The surface this nanobody covers on its target, a nuclear transport factor 2 family protein from Rhizobium leguminosarum, spans strands, helical segments and loops. It mixes aromatic and aliphatic side chains with polar and charged ones.

Target sequence: MQSSAAAILERWSEAERRGSALDLLEVLADQFVGVGPVGFVLSRETWVARFADGWAYESLVLDDVTFRGAGDWRIGVGTVSQEGVFQGRRTEGRFRATFVLDIGHGKVVAIQFTPIAEPPKTVKT

Starting nanobody: QVQLQESGGGLVQPGGSLRLSCAASGSISGYLQLGWYRQPPGKQREWVATINKEGELNYADSVKGRFAISRDNAKNTVYLQMNDLKPEDTAVYYCNAATFYFESWGQGTQVTVSS

Predicted starting complex, target first:
């Protein structure tokens, strides 16, 4: 059960890293809903359209993902670290991510990102 | 980097109209949401109106039926048409543009509704 959930998330993260609308449409459920770190609620179509709208990842890493749930549904919780570019502006962030997974159909049903507060970076002498 | 500049504010009598413009230094077609906020004297900034990427319009209850948000992607400009203005509409009005990961704010334009 846990390996099926992990496989779905790997397909999702590969599709994100590639910016592949086709791969995302295959792994996102028809009723998919996503909530970004600024708080916007995105449909499946708007989520996929981010790449055509100018978003490009330089990196996307999932860490410390744990799963819970029963039957055909799982909730994944982990850390998403990203670096990307939008219209020439580079940005980066670390987010606590919640994933709702339908392992019976092999789909991501929902994603929520929450920013993780970072301590100030220390300058070395 | 997108910079936002509001214009069209001013002094107007109650019942009057103003049209605010927000010129972006870059493309607005890739943003998830564009909007107007205002900060009345001595109060916190509050939401006024938004238009999302899908074209859905949303308004604060206090302005419904009186204000209209629109955009012109070719001119990279967002508008707020304000009709039937009231003294409580007095505020600095700010343009906002948001992506999935970040948002940008303008410097603001003053609207004063007074007899």
């Amino acid at each position: 059960m846990q390996s099926s959930a992990a496989a779905i998330l790997e397909r999702w993260s590969e599709a994100e890293r590639r910016g592949s609308a086709l791969d995302l449409l295959e792994v996102l459920a028809d009723q998919f809903v996503g909530v970004g770190p600024v708080g916007f609620v995105l449909s499946r179509e708007t989520w996929v359209a981010r790449f055509a709208d100018g978003w490009a990842y330089e990196s996307l890493v999932l860490d410390d993902v744990t799963f819970r749930g029963a039957g055909d549904w799982r909730i994944g919780v982990g850390t998403v670290s990203q670096e990307g570019v939008f219209q020439g502006r580079r940005t980066e962030g670390r987010f606590r991510a919640t994933f709702v997974l339908d392992i019976g159909h092999g789909k991501v049903v929902a994603i929520q990102f929450t920013p993780i507060a970072e301590p100030p970076k220390t300058v070395k002498t | 980097q997108v910079q936002l500049q509001e214009s069209g504010g001013g002094l107007v009598q109650p019942g009057g109209s103003l049209r605010l413009s927000c010129a972006a230094s870059g493309s607005i077609s890739g943003y998830l949401q564009l909007g107007w906020y205002r900060q009345p004297p001595g109060k916190q900034r509050e939401w006024v109106a938004t238009i999302n990427k899908e074209g859905e319009l949303n308004y604060a209850d206090s302005v419904k039926g009186r204000f209209a948000i629109s955009r012109d992607n070719a001119k990279n400009t967002v508008y707020l048409q304000m009709n039937d203005l009231k003294p409580e509409d007095t505020a600095v009005y700010y343009c906002n543009a948001a992506t999935f990961y970040f948002e940008s704010w303008g410097q603001g334009t003053q609207v004063t509704v007074s007899s």

All structures and shifts in binding described here come from computation, not experiment. Residues are numbered sequentially along each chain, not by an antibody scheme. Each variant changes the binder and is compared with the reference, the best design so far.

## Variant 1

What does p.Phe100Gly do in the binder's CDR3 loop?

Prediction: Predicted affinity decreases sharply. Phe100 rests against target Gly36, Pro37, Leu42, Trp47, Arg50 and Phe113. With glycine, the binder cannot be placed reliably, suggesting that the ring anchors it.

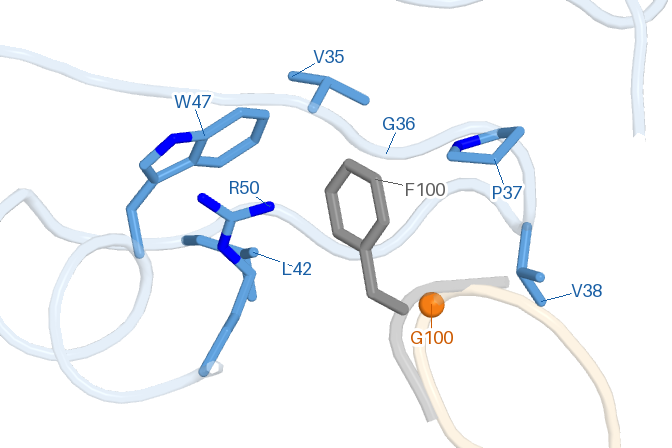
The p.Phe100Gly site, with old side chain in gray, new residue in orange, and target residues including Pro37, Leu42 and Trp47 in blue. Only one of the repeated predictions is pictured each time, with dashes for its possible hydrogen bonds; only those that persist from model to model count as bonds in the text.

## Variant 2

How does adding a hydroxyl through p.Phe100Tyr compare?

Prediction: The predicted effect is neutral. Of phenylalanine's target partners, tyrosine keeps only Leu42 and Arg50, so retaining an aromatic ring may matter more than its exact contacts. The reference keeps Phe100.

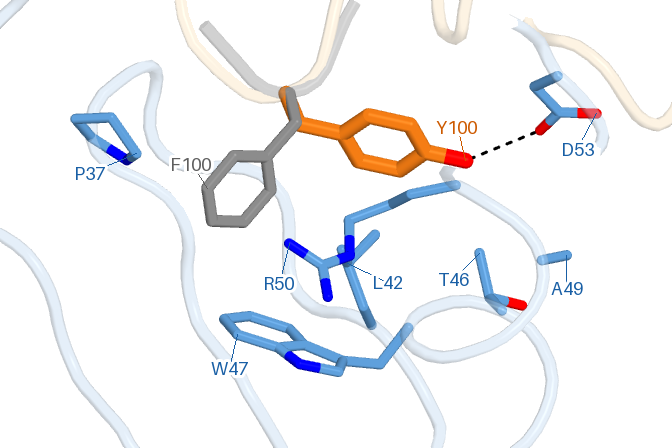
The change p.Phe100Tyr beside target Leu42, Trp47 and Arg50.

## Variant 3

In CDR1, what follows from p.Tyr31Gln?

Prediction: The predicted effect is negative. Tyr31 lies against target Phe86, whereas glutamine yields no trustworthy model of the complex. A flexible amide probably substitutes poorly for ring-to-ring packing.

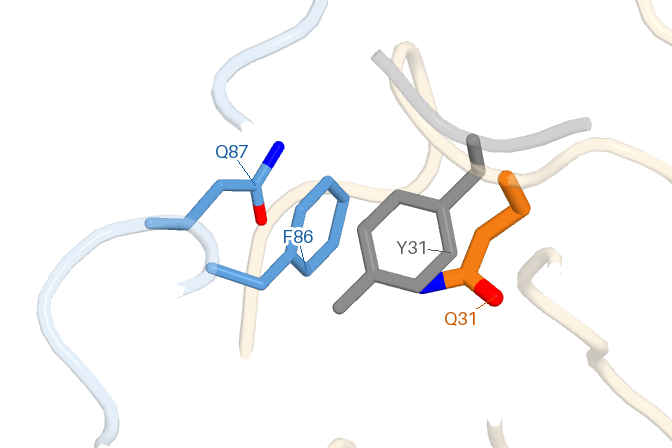
Target Phe86 and Gln87 near p.Tyr31Gln.

## Variant 4

What about a small nonpolar residue, with p.Tyr31Ala?

Prediction: Predicted affinity decreases. The bound arrangement is uncertain, but a methyl group is presumably too short to replace tyrosine against target Phe86.

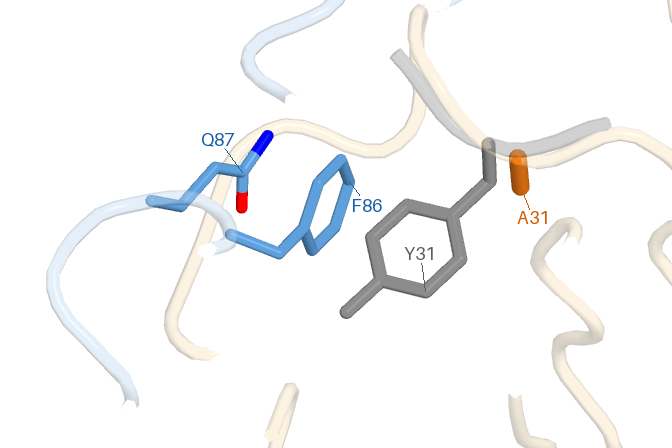
The change p.Tyr31Ala with target Phe86 and Gln87.

## Variant 5

How does p.Gly30Lys, next door in CDR1, fare?

Prediction: Predicted affinity increases. Glycine only grazes target Asp53 and Phe86, while lysine packs against Asp53 and forms a salt bridge with it, a plausible source of the gain. Binder Gln1 and Ser25 also gain hydrogen bonds to target Arg89. Lys30 joins the reference.

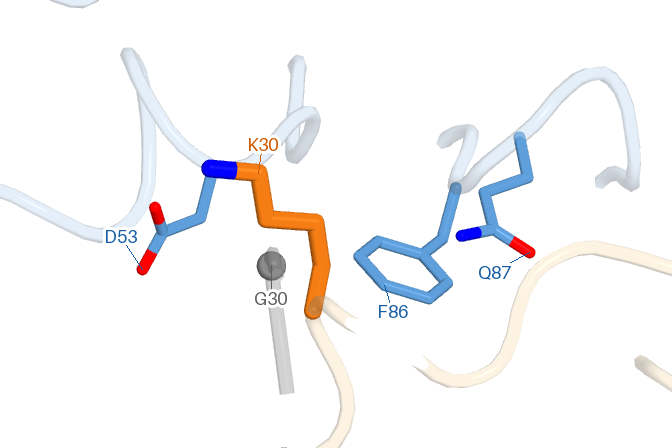
Target Asp53, Phe86 and Gln87 around p.Gly30Lys.

## Variant 6

What does the smaller ring of p.Tyr101His do in CDR3?

Prediction: Predicted affinity is essentially unchanged. Tyrosine hydrogen-bonds to target Arg50 and Tyr57 and packs against Trp55, Tyr57, Gln82 and Phe95. Histidine still lies against Trp55 and Tyr57, and its hydrogen bonds to Arg50, Trp55 and Gln82 may offset the lost packing. Tyr101 stays.

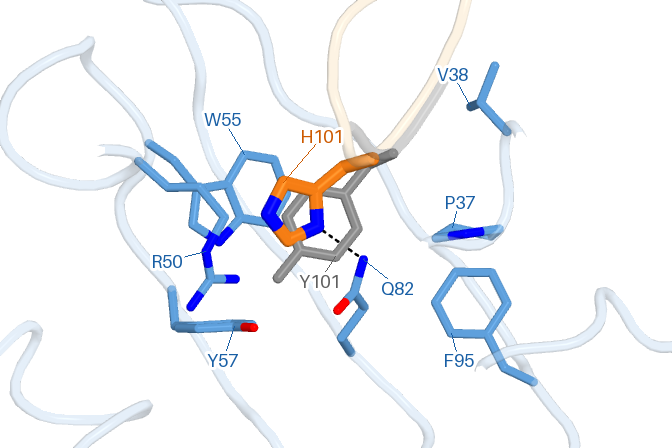
The change p.Tyr101His among target Arg50, Trp55, Tyr57 and Gln82.

## Variant 7

And an aliphatic side chain, with p.Tyr101Leu?

Prediction: Here the predicted effect is negative. Leucine touches target Pro37, Trp55, Gln82, Phe95 and Phe113 but loses tyrosine's hydrogen bonds. Taken with histidine, this suggests the site prefers a ring that can hydrogen-bond.

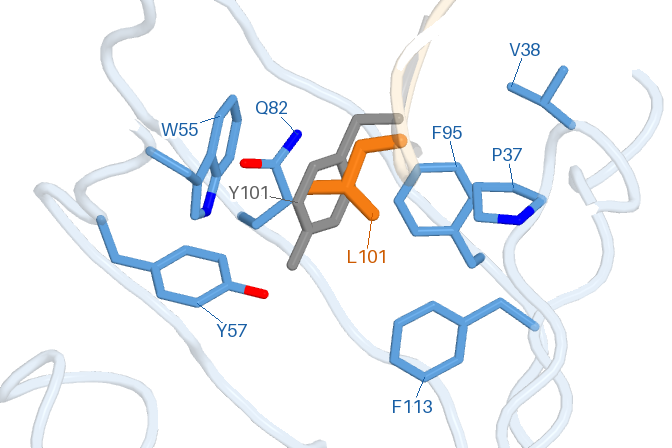
Target Trp55, Tyr57 and Phe95 around p.Tyr101Leu.

## Variant 8

What comes of p.Ala98Ile in CDR3?

Prediction: Predicted affinity decreases. Alanine sits against target Phe40; isoleucine loses that contact and merely brushes Val38. Binder Phe102 also shifts from target Thr91 to Arg89, so the branched side chain may disturb the loop's fit.

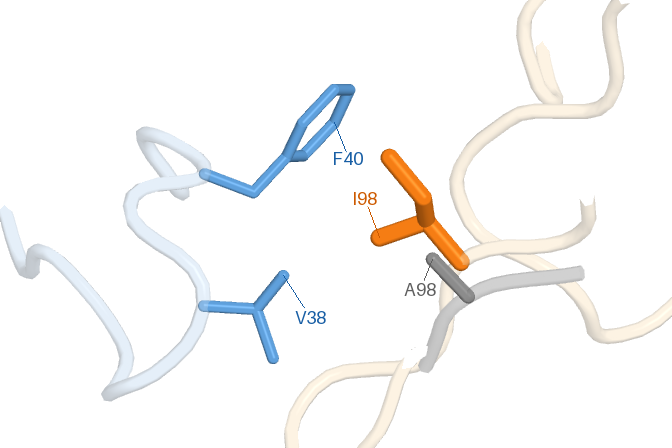
The change p.Ala98Ile beside target Val38 and Phe40.

## Variant 9

How does CDR3 respond to the larger ring of p.Phe102Trp?

Prediction: The change has a negative predicted effect. Both rings contact target Phe86 and Thr91, so the contacts leave this result unexplained.

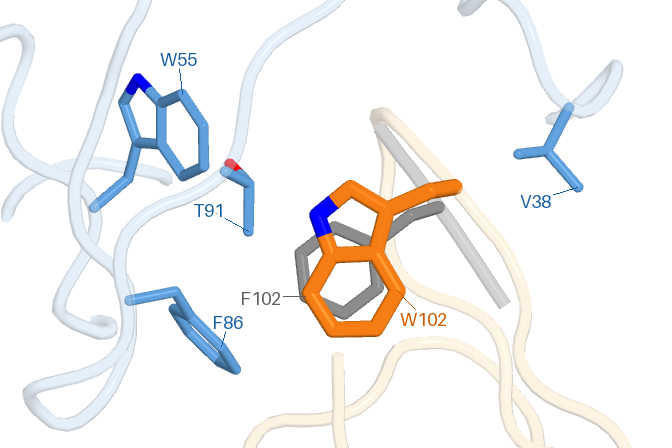
Target Trp55, Phe86 and Thr91 around p.Phe102Trp.

## Variant 10

What if that side chain shrinks, through p.Phe102Val?

Prediction: Predicted affinity decreases. Valine keeps target Thr91 but misses Phe86, probably for lack of reach. Binder Tyr101 also loses its hydrogen bond to target Arg50.

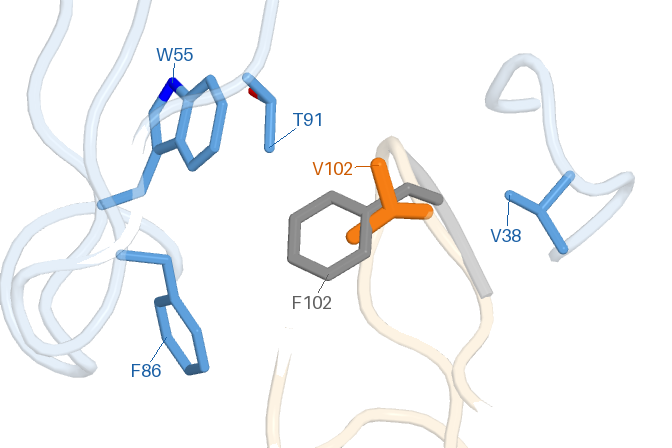
The change p.Phe102Val near target Phe86 and Thr91.

## Variant 11

Where does p.Phe102Ile, one carbon larger than valine, stand?

Prediction: Its predicted effect is also negative. The same contacts disappear as with valine, although binder Tyr101 gains target Phe113. Phenylalanine's size and flat shape appear to suit this position.

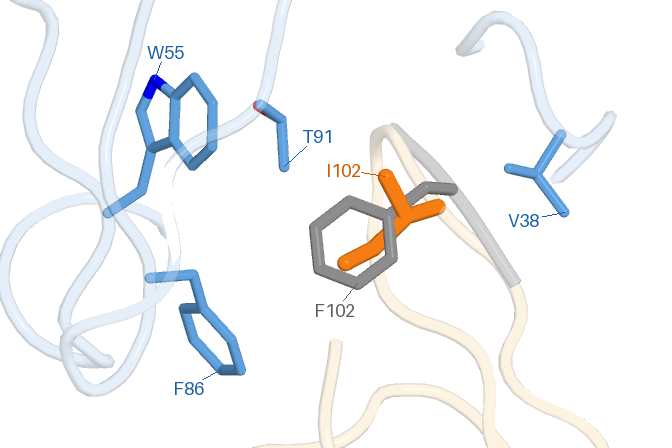
Target Phe86 and Thr91 beside p.Phe102Ile.

## Variant 12

Back in CDR1, what does p.Tyr31Ser do?

Prediction: The predicted effect is strongly negative. Serine removes the ring that meets target Phe86, and no dependable binding geometry emerges. A hydroxyl alone seems unable to stand in for tyrosine.

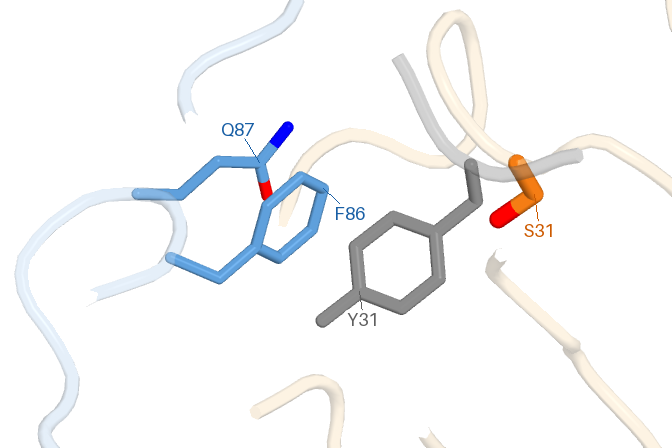
The change p.Tyr31Ser near target Phe86 and Gln87.

## Variant 13

What happens when p.Phe100Asp puts a charge in CDR3?

Prediction: Predicted affinity decreases. Of the ring's broad packing, only target Leu42 remains, alongside a new backbone-to-backbone hydrogen bond with Val38. A carboxylate is probably costly to bury in this largely nonpolar site.

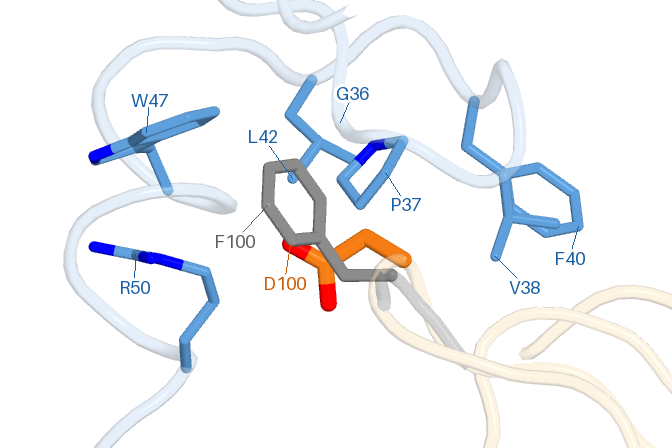
Target Val38, Leu42 and Trp47 around p.Phe100Asp.

## Variant 14

How does the neighboring CDR3 change p.Thr99Trp fare?

Prediction: The predicted effect is positive. Threonine contacts only target Phe86, while tryptophan's broad indole also reaches Arg50 and Trp55. Binder Tyr101 gains target Phe113 but loses its hydrogen bond to Arg50, a loss the added packing apparently outweighs. Trp99 is carried forward with Lys30.

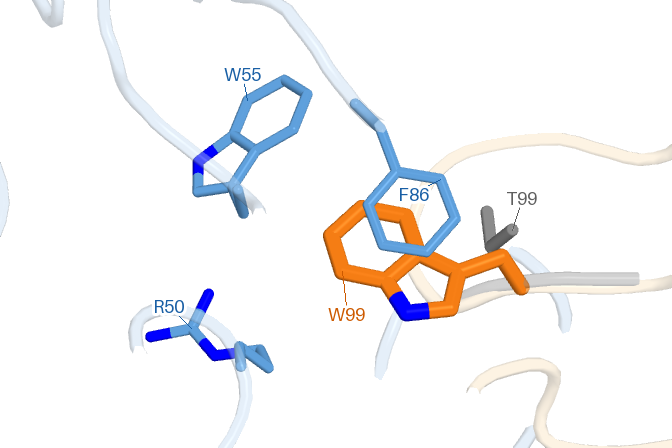
The change p.Thr99Trp among target Arg50, Trp55 and Phe86.

## Variant 15

What does a different ring in CDR1 bring, with p.Tyr31His?

Prediction: Predicted affinity decreases. Histidine leaves target Phe86 to pack and hydrogen-bond with Asp53, which binder Lys30 no longer contacts. Binder Leu32 moves from target Phe40 to Phe86, suggesting an unfavorable rearrangement of the loop.

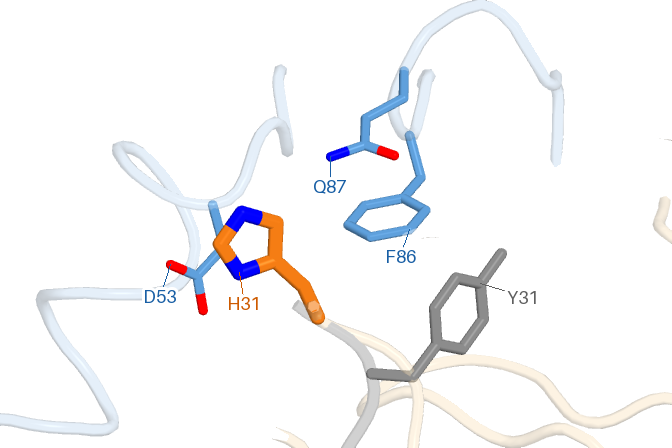
Target Asp53, Phe86 and Gln87 near p.Tyr31His.

## Variant 16

What follows when p.Lys30Ser removes a CDR1 charge?

Prediction: Predicted affinity holds about steady. The salt bridge disappears, but serine hydrogen-bonds to the backbone of target Asp53 and packs against Asp53 and Phe86. Engaging Asp53 thus seems to matter more than carrying a charge. The reference retains Lys30.

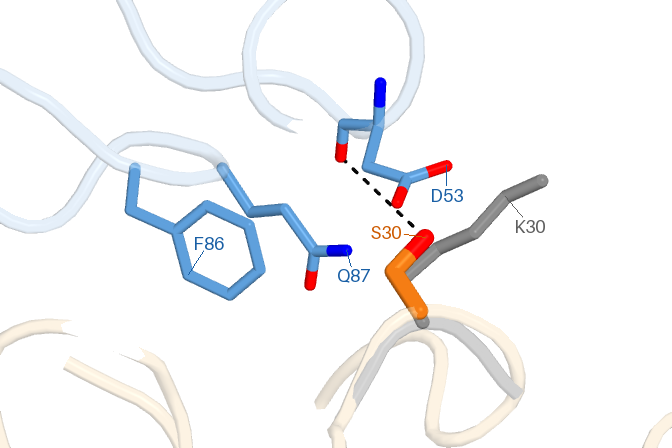
The change p.Lys30Ser beside target Asp53 and Phe86.

## Variant 17

And when p.Ser27Arg adds a charge to CDR1?

Prediction: The predicted effect is neutral. Both residues make a backbone hydrogen bond to target Gln87, which likely explains why the side chain matters little. Ser27 stays.

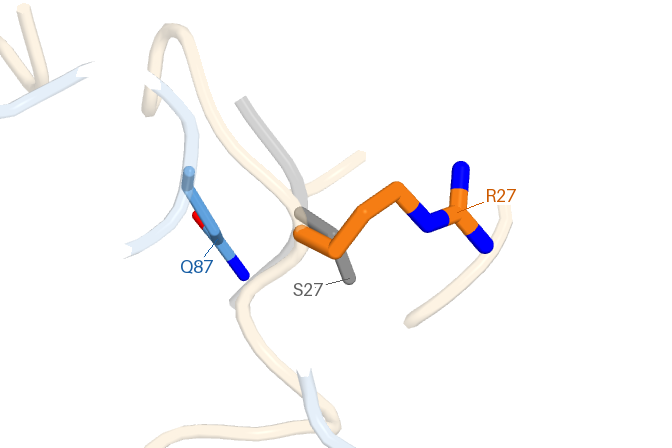
Target Gln87 beside p.Ser27Arg.

## Variant 18

How does arginine fare further along CDR1, in p.Tyr31Arg?

Prediction: A large decrease in predicted affinity results. Arginine abandons target Phe86 for a salt bridge with Asp53, while binder Lys30 loses its own and Leu32 trades target Phe40 for Phe86. The new ion pair apparently just replaces another, at the cost of aromatic packing.

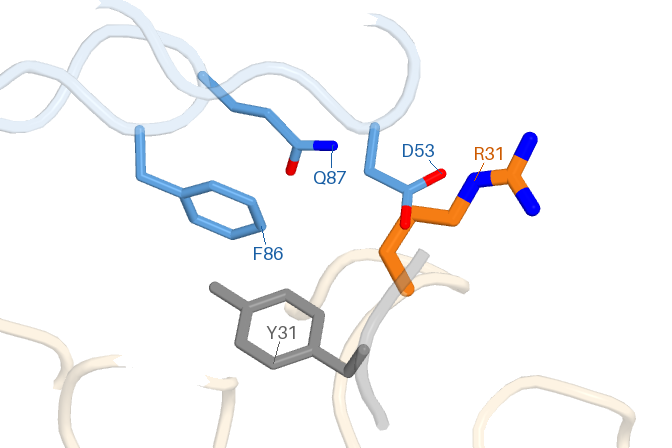
The change p.Tyr31Arg with target Asp53, Phe86 and Gln87.

## Variant 19

What does p.Leu32Tyr do in CDR1?

Prediction: Predicted affinity increases. In the reference, leucine contacts only target Phe40; tyrosine spans Phe40 and Leu42, probably covering this nonpolar strand surface more fully. Binder Gln3 also gains contact with target Arg89. Tyr32 is kept.

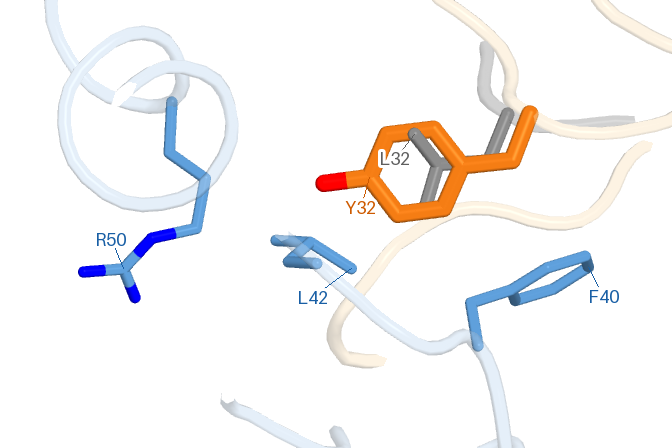
Target Phe40, Leu42 and Arg50 around p.Leu32Tyr.

## What the predictions favor

The best design overall is p.Gly30Lys + p.Leu32Tyr + p.Thr99Trp, with a confidently modelled interface and far higher predicted affinity than the start.

Final nanobody: QVQLQESGGGLVQPGGSLRLSCAASGSISKYYQLGWYRQPPGKQREWVATINKEGELNYADSVKGRFAISRDNAKNTVYLQMNDLKPEDTAVYYCNAAWFYFESWGQGTQVTVSS

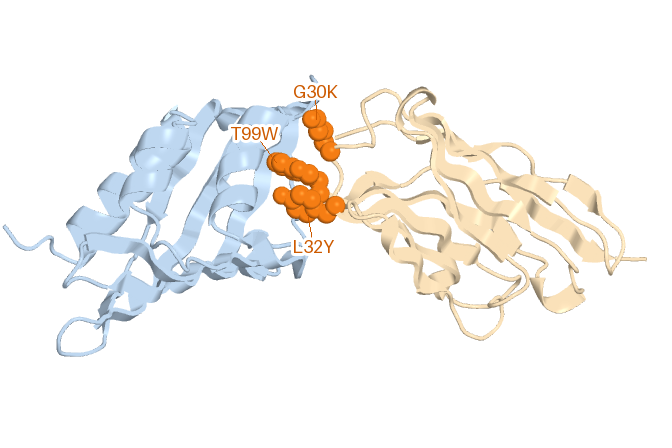
The whole final complex, with target in pale blue, binder in pale orange, and side chains that differ from the start as orange spheres.

The predictions favor an interface carried by aromatic residues. In CDR3, that means tryptophan at 99 against target Arg50, Trp55 and Phe86; phenylalanine or tyrosine at 100 by target Leu42 and Arg50; a hydrogen-bonding ring at 101 by target Trp55 and Tyr57; and phenylalanine at 102 on target Phe86 and Thr91. In CDR1, they favor tyrosine at 31 on target Phe86, tyrosine at 32 across target Phe40 and Leu42, and lysine or serine at 30 to engage target Asp53.

They disfavor replacing binder Tyr31, even for a new polar contact, and removing the rings at 100, 101 or 102. Extra bulk is not favored everywhere: alanine is preferred to isoleucine at 98, and phenylalanine to tryptophan at 102.